How can a small helical protein hold on to a surface where charged arginines lie among aromatic rings and exposed backbone? Polar groups that leave water need new partners, and nonpolar groups need a shape to fit against. Here the surface belongs to an RNA-binding protein from a Thermoprotei archaeon, possibly a single domain of it, and the binder is a 90-residue minibinder.

The target's sequence: MRGIRNRNTSREDKYGSNTLIILIKRTWHEPAQVHIGKKGITEELIAEIKRQLKKRRVIKVRILPSCIKVLNMDRREIAKRVAEKCNARLAGVRGYTFVIYKV

The starting binder: DLDEAANEAIRRAEYIAYKRGDDRLLEFAFMAWDLFDMYLDGEGSVEEMYAKLRELEELYEEVEADDEVMALAERIIELLRELIERKEQQ

The two are predicted to dock like this:
């Protein structure tokens, strides 16, 4: 039918969004690439996340219990703060994990 | 820690479901995440949480996997029940 050309014109117009959605879904199912521990949100952590984002565009981060105690912040606030500091977008939060991505 | 145990059990079930292409187990894991997030957020009533737990139990009956995976799914249900009970009592 579209053996000559791609028939999904709307997908071509949104190819960036569709690709990102696929990466985010895939990343949710993988182990977290970065853990936030007792040192909390440090410049070293932010630098590491930025390096991972350059390599993977989308990463999953795990918040360890020791981080919760140190920051006295709920998990959603931690995720928002990390995304902001990394100039990244927050895709979502599940339990003590969250996914962020570069646009 | 009960919260950490629940988080890890659900994460493991999701990973196994994804790697095996087990759609029923993946659906179970997603529903378990929804309930766990409801508990962590402090949103919804205890009755709403029990209703979602019953939905999770029904989905569990549709999962068909080896004994070890079924035990993991059962453990997730028990952990989430304990969390709801803790919230119900205070």
């Amino acid at each position: 039918m579209r053996g000559i050309r791609n028939r999904n014109t709307s997908r071509e117009d949104k190819y960036g969004s569709n690709t990102l959605i696929i990466l985010i879904k895939r990343t949710w199912h993988e182990p977290a690439q970065v853990h936030i521990g007792k040192k909390g949100i440090t410049e070293e952590l932010i630098a590491e996340i930025k390096r991972q984002l350059k390599k993977r565009r989308v990463i999953k981060v795990r918040i360890l219990p020791s981080c919760i105690k140190v920051l006295n912040m709920d998990r959603r606030e931690i995720a928002k703060r990390v995304a902001e500091k990394c100039n990244a977008r927050l895709a979502g939060v599940r339990g003590y994990t969250f996914v962020i991505y570069k646009v | 820690d009960l919260d950490e145990a629940a988080n890890e059990a659900i994460r493991r079930a999701e990973y196994i479901a994804y790697k095996r292409g087990d759609d029923r187990l993946l659906e179970f894991a997603f529903m378990a995440w929804d309930l766990f997030d409801m508990y962590l957020d402090g949103e919804g009533s205890v009755e709403e949480m029990y209703a979602k737990l019953r939905e999770l139990e029904e989905l569990y009956e549709e999962v068909e996997a080896d004994d070890e995976v079924m035990a993991l799914a059962e453990r997730i249900i028990e952990l989430l029940r304990e969390l709801i009970e803790r919230k119900e009592q205070q």

All structures and outcomes here are computed predictions, not measurements. Each mutant makes one swap in the working design, the best binder so far, and is compared with it.

What does E14S, in the binder's first helix, do? It is expected to reduce affinity sharply. The glutamate hydrogen-bonds to the target's H29, rests against it and forms a salt bridge with the target's R94. The mutant has no reliable modelled pose, so its contacts are unknown, but serine probably lacks the charge and reach to serve these partners.

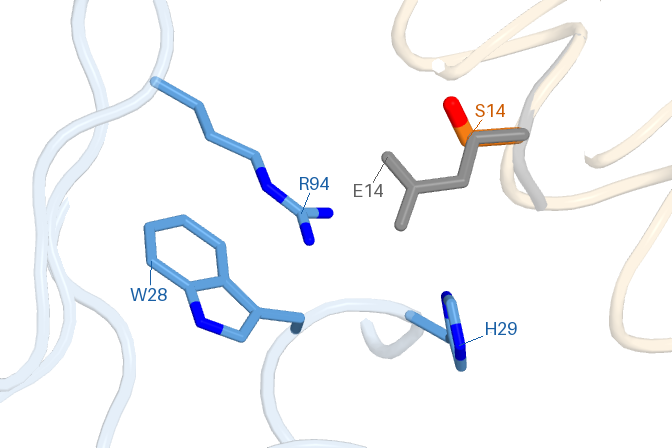
E14S laid onto the earlier design's pose, with the old side chain gray, the new one orange and the target's W28, H29 and R94 blue. In every panel, a dashed line is a polar contact in that particular model; only those that persist from model to model count as bonds in the text.

How does D41S, in the second helix, fare? It is a far poorer predicted binder. The aspartate pairs with the target's R75 and R76, and with serine the complex cannot be placed with confidence. A neutral hydroxyl is presumably a weak substitute for a carboxylate beside these positive charges.

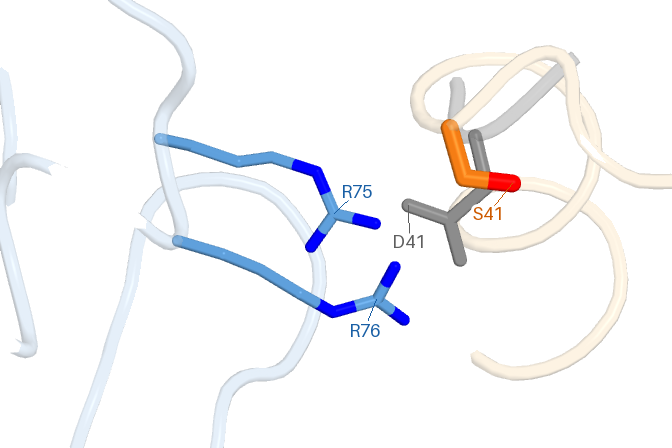
D41S with the target's R75 and R76.

What about D41E? The modelled interface deteriorates badly, again leaving no trustworthy pose. Glutamate keeps the negative charge but adds a methylene group, which suggests that the target's R75 and R76 need the charge at a particular distance from the binder's helix.

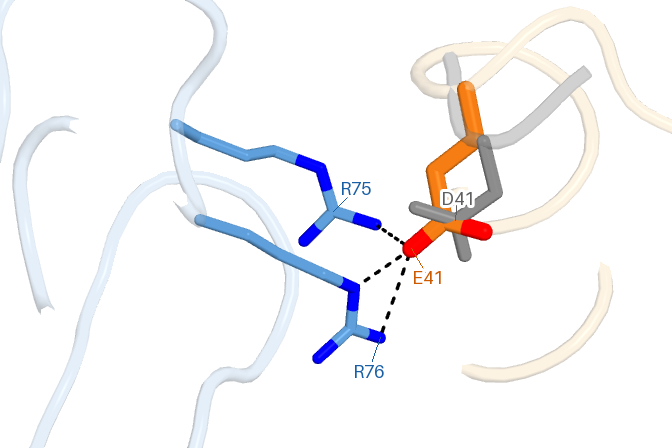
D41E with the target's R75 and R76.

What follows from E14D? This swap is expected to enhance affinity, and it enters the working design. Aspartate keeps the hydrogen bond to the target's H29 and the salt bridge to R94, although it no longer lies against H29, and the binder's F30 loses contact with R94. The shorter, less flexible acid may hold the same polar partners at a lower cost in freedom of movement.

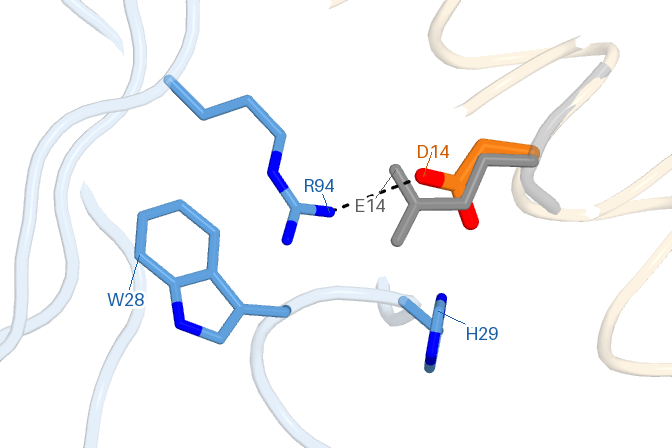
E14D with the target's W28, H29 and R94.

How does N7Y change the first helix's fit? The swap is predicted to be harmful. Asparagine touches the target's Y96 and hydrogen-bonds to its backbone. Tyrosine spreads across the target's R62, Y96 and T97 but gives up that bond, and the broader contact apparently does not repay the loss.

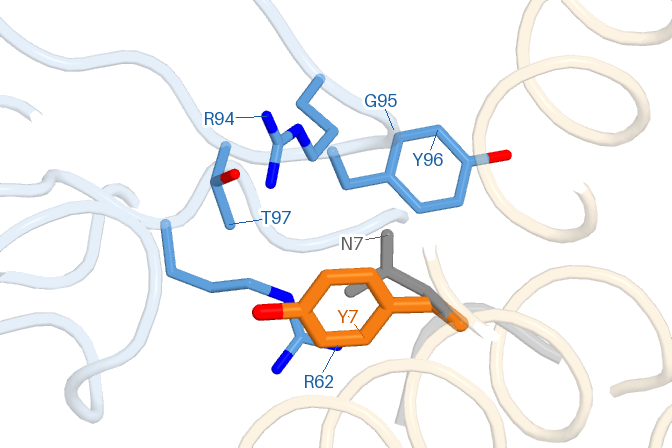
N7Y with the target's R62, G95, Y96 and T97.

What happens with E4R, near the binder's N-terminus? The mutant is a poorer predicted binder. In the working design, E4 simply leans on the target's P65. Arginine keeps that contact, reaches Y96 and hydrogen-bonds to the backbone of I63. Meanwhile, the binder's D3 loses a hydrogen bond to Y96, and its F36 loses contact with the same ring. Those losses, or a positive charge near the target's R62, may outweigh the gains.

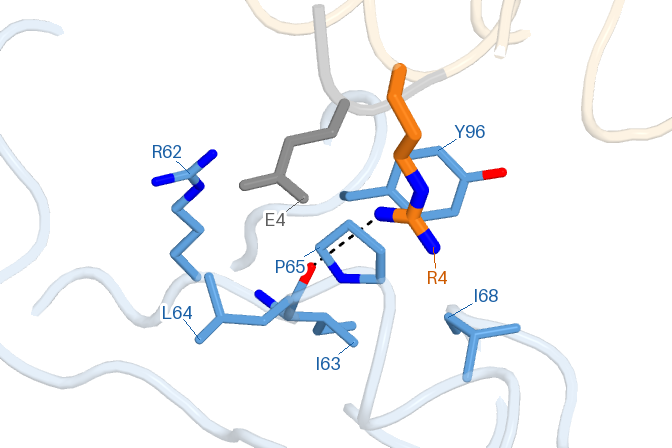
E4R with the target's R62, I63, P65 and Y96.

What is the effect of F36I, in the second helix? It is expected to reduce affinity. Phenylalanine lies against the target's G95 and Y96, whereas isoleucine only grazes G95. Glycine leaves its backbone exposed, and a flat ring probably covers this loop better than a shorter, branched side chain.

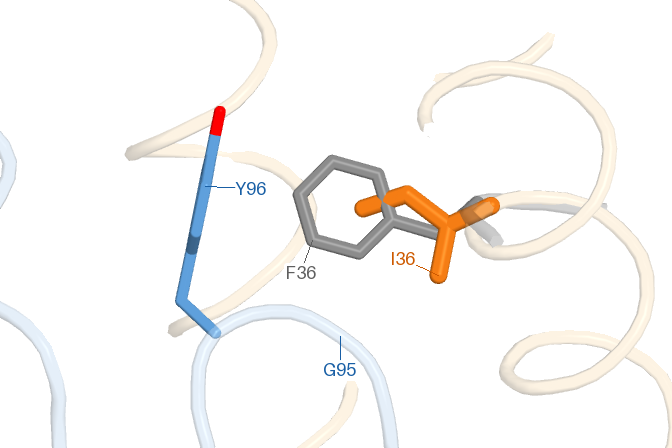
F36I with the target's G95 and Y96.

And D41W? It is predicted to be very harmful, and no dependable pose emerges. Tryptophan removes the charge that pairs with the target's R75 and R76 and adds considerable bulk. Taken with serine and glutamate, it suggests that this position needs both the charge and the size of aspartate.

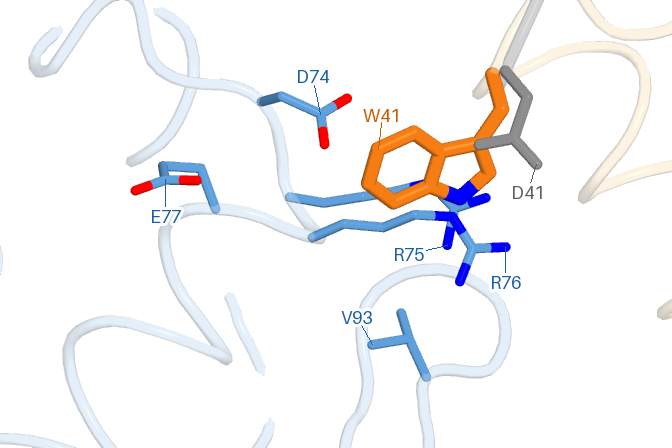
D41W laid onto the earlier design's pose, near the target's R75, R76 and V93.

Where does E8D, in the first helix, leave the design? The swap is predicted to be harmless but brings no clear gain, so E8 stays. Either acid forms a salt bridge with the target's R62, whose flexible side chain can perhaps adjust to the difference in length.

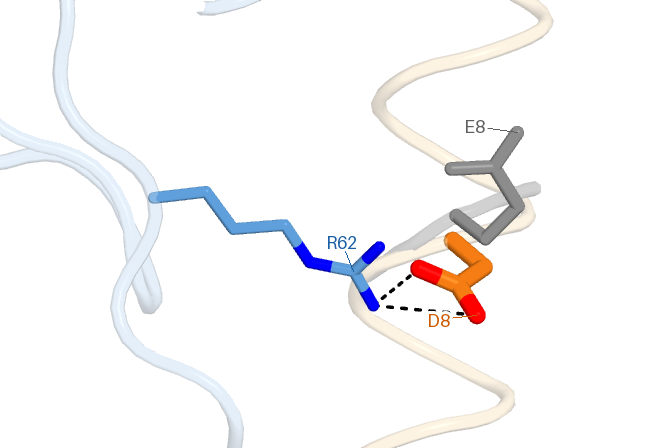
E8D with the target's R62.

What does E8W do at the same position? The modelled interface deteriorates greatly. The salt bridge to the target's R62 disappears, and tryptophan makes no lasting contact with the target. Aromatic rings can stack on arginine, but this position seems to depend on a negative charge.

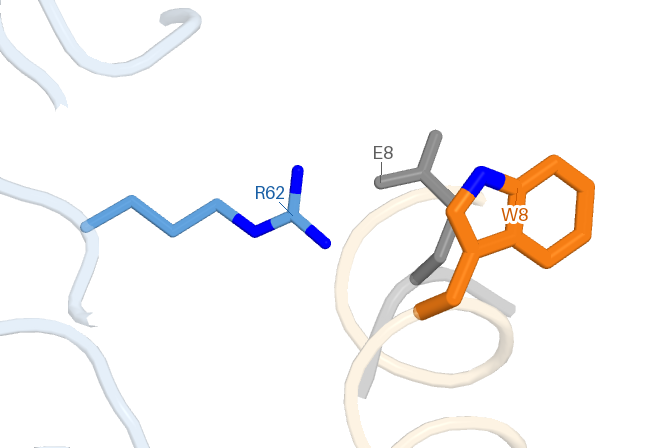
E8W with the target's R62.

How does the second helix respond to L40Y? The result is a much poorer predicted binder. Leucine nestles against the target's R75, G95 and Y96. The mutant's placement is too uncertain to interpret, though a longer, rigid ring with a polar tip may simply not fit that space.

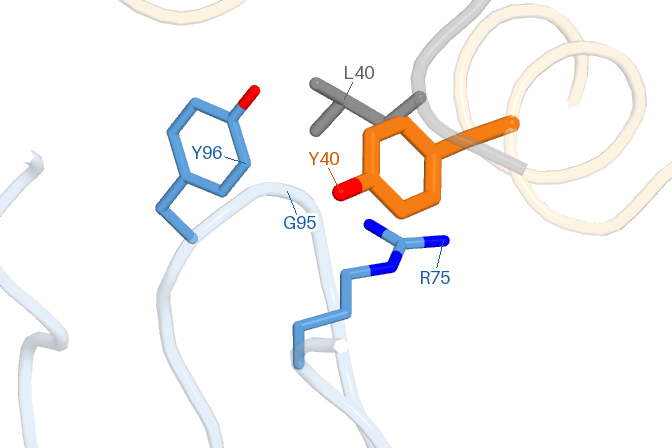
L40Y with the target's R75, G95 and Y96.

What comes of E4D? The modelled interface improves, and D4 joins D14 in the working design. Aspartate retains the contact with the target's P65 and forms a salt bridge with R62. Glutamate makes that bridge in the starting design but not after E14D, so the shorter acid may be better placed to maintain it.

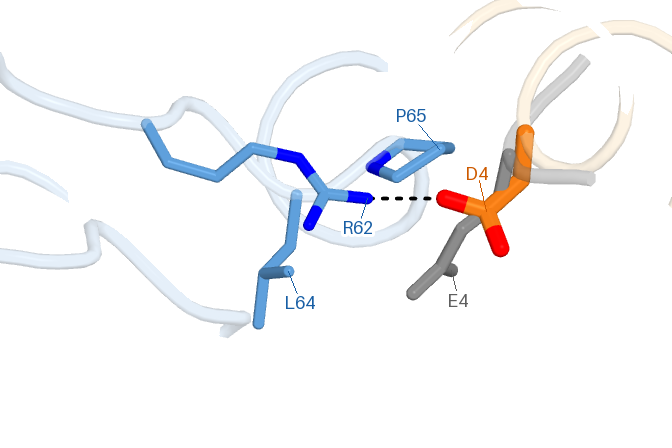
E4D with the target's R62, L64 and P65.

How does Y15W, in the first helix, compare? It is expected to reduce affinity. Tyrosine sits against the target's P31, while tryptophan shifts to H29 and E30. Proline rings pair well with aromatic faces, and losing that pairing plausibly costs more than the new contacts supply.

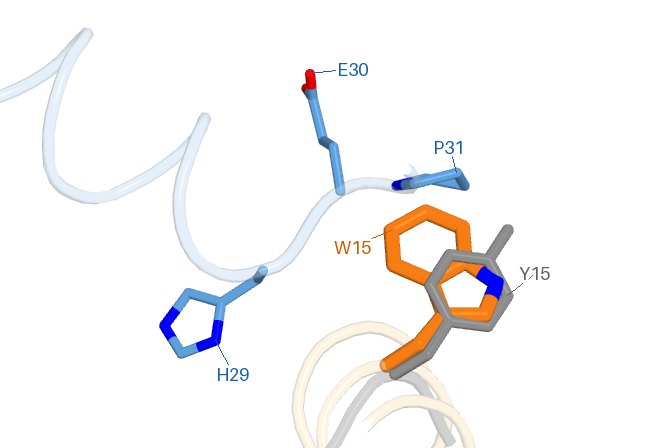
Y15W with the target's H29, E30 and P31.

What is the outcome of D37E, in the second helix? A large drop in affinity is predicted. Aspartate forms a salt bridge and a backbone hydrogen bond with the target's R75, touches R94 and hydrogen-bonds to the backbone of G95. Glutamate yields no credible pose. Backbone partners have little freedom to move, so the extra length probably disrupts a closely fitted network.

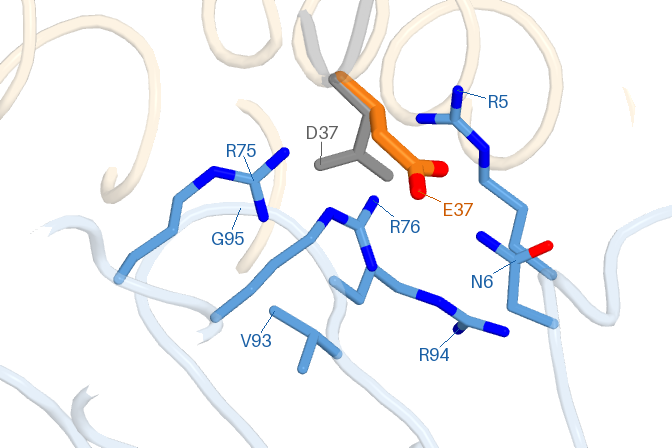
D37E laid onto the earlier design's pose, near the target's R75, R94 and G95.

What does R11M do in the first helix? It is predicted to be helpful, and M11 is carried forward. The binder's arginine only brushes the target's K60, whereas methionine settles against R62 and T97. The benefit may come from this nonpolar contact, from removing a positive charge near K60 and R62, or from both.

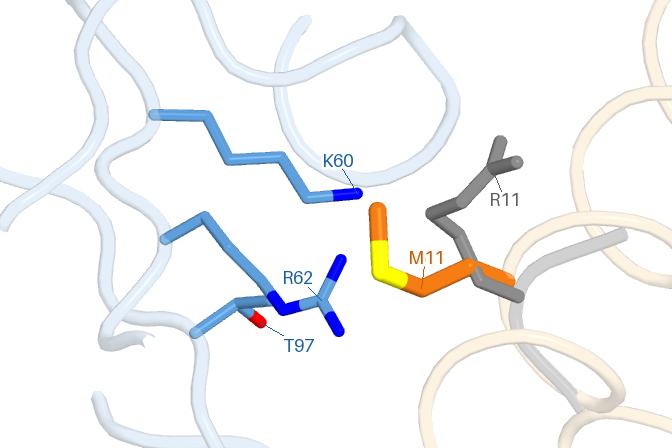
R11M with the target's K60, R62 and T97.

How does D14T turn out? The modelled interface deteriorates severely, and the binder has no convincing placement. Aspartate hydrogen-bonds to the target's H29 and pairs with R94. Threonine, like serine, offers only a neutral hydroxyl, which supports the inference that this position needs a carboxylate.

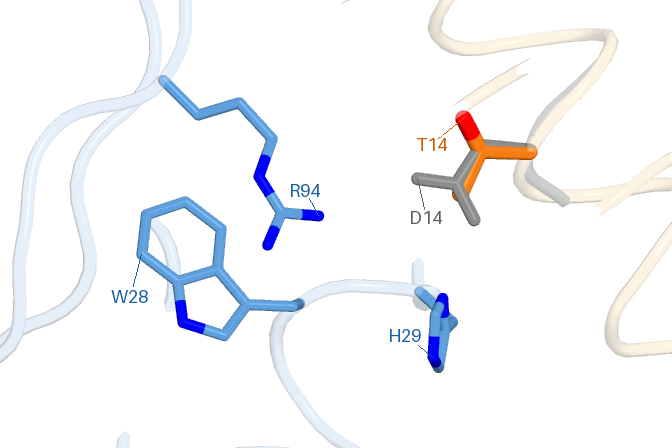
D14T laid onto the earlier design's pose, near the target's W28, H29 and R94.

The best design overall carries E4D, R11M and E14D. It is a far better predicted binder than the start, and its interface is modelled with confidence.

Its sequence: DLDDAANEAIMRADYIAYKRGDDRLLEFAFMAWDLFDMYLDGEGSVEEMYAKLRELEELYEEVEADDEVMALAERIIELLRELIERKEQQ

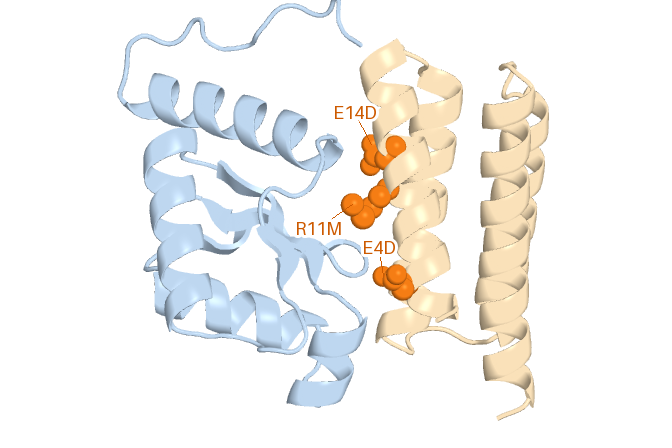
The final complex, with the target pale blue, the binder pale orange and the side chains that differ from the start as orange spheres.

For this target, the predictions favor precisely placed acids facing its arginines. On the binder's first helix, that means aspartate at 4 and either acid at 8 for the target's R62, and aspartate at 14 for H29 and R94. On the second, it means aspartate at 37 for the target's R75 and the G95 backbone, and aspartate at 41 for R75 and R76.

Between these charges, the predictions favor side chains that match the local shape: asparagine at 7 for the target's Y96 backbone, methionine at 11 against R62 and T97, tyrosine at 15 on P31, and phenylalanine at 36 and leucine at 40 over G95 and Y96. The binder's D1, Y18, F30 and W33 also touch the target, but their preferences are untested.

The changes to avoid, by these predictions, are neutral replacements for the acids at 8, 14 and 41, a longer acid at 37 or 41, arginine at 4 or 11, bulkier aromatic residues at 7, 15 or 40, and isoleucine in place of the ring at 36.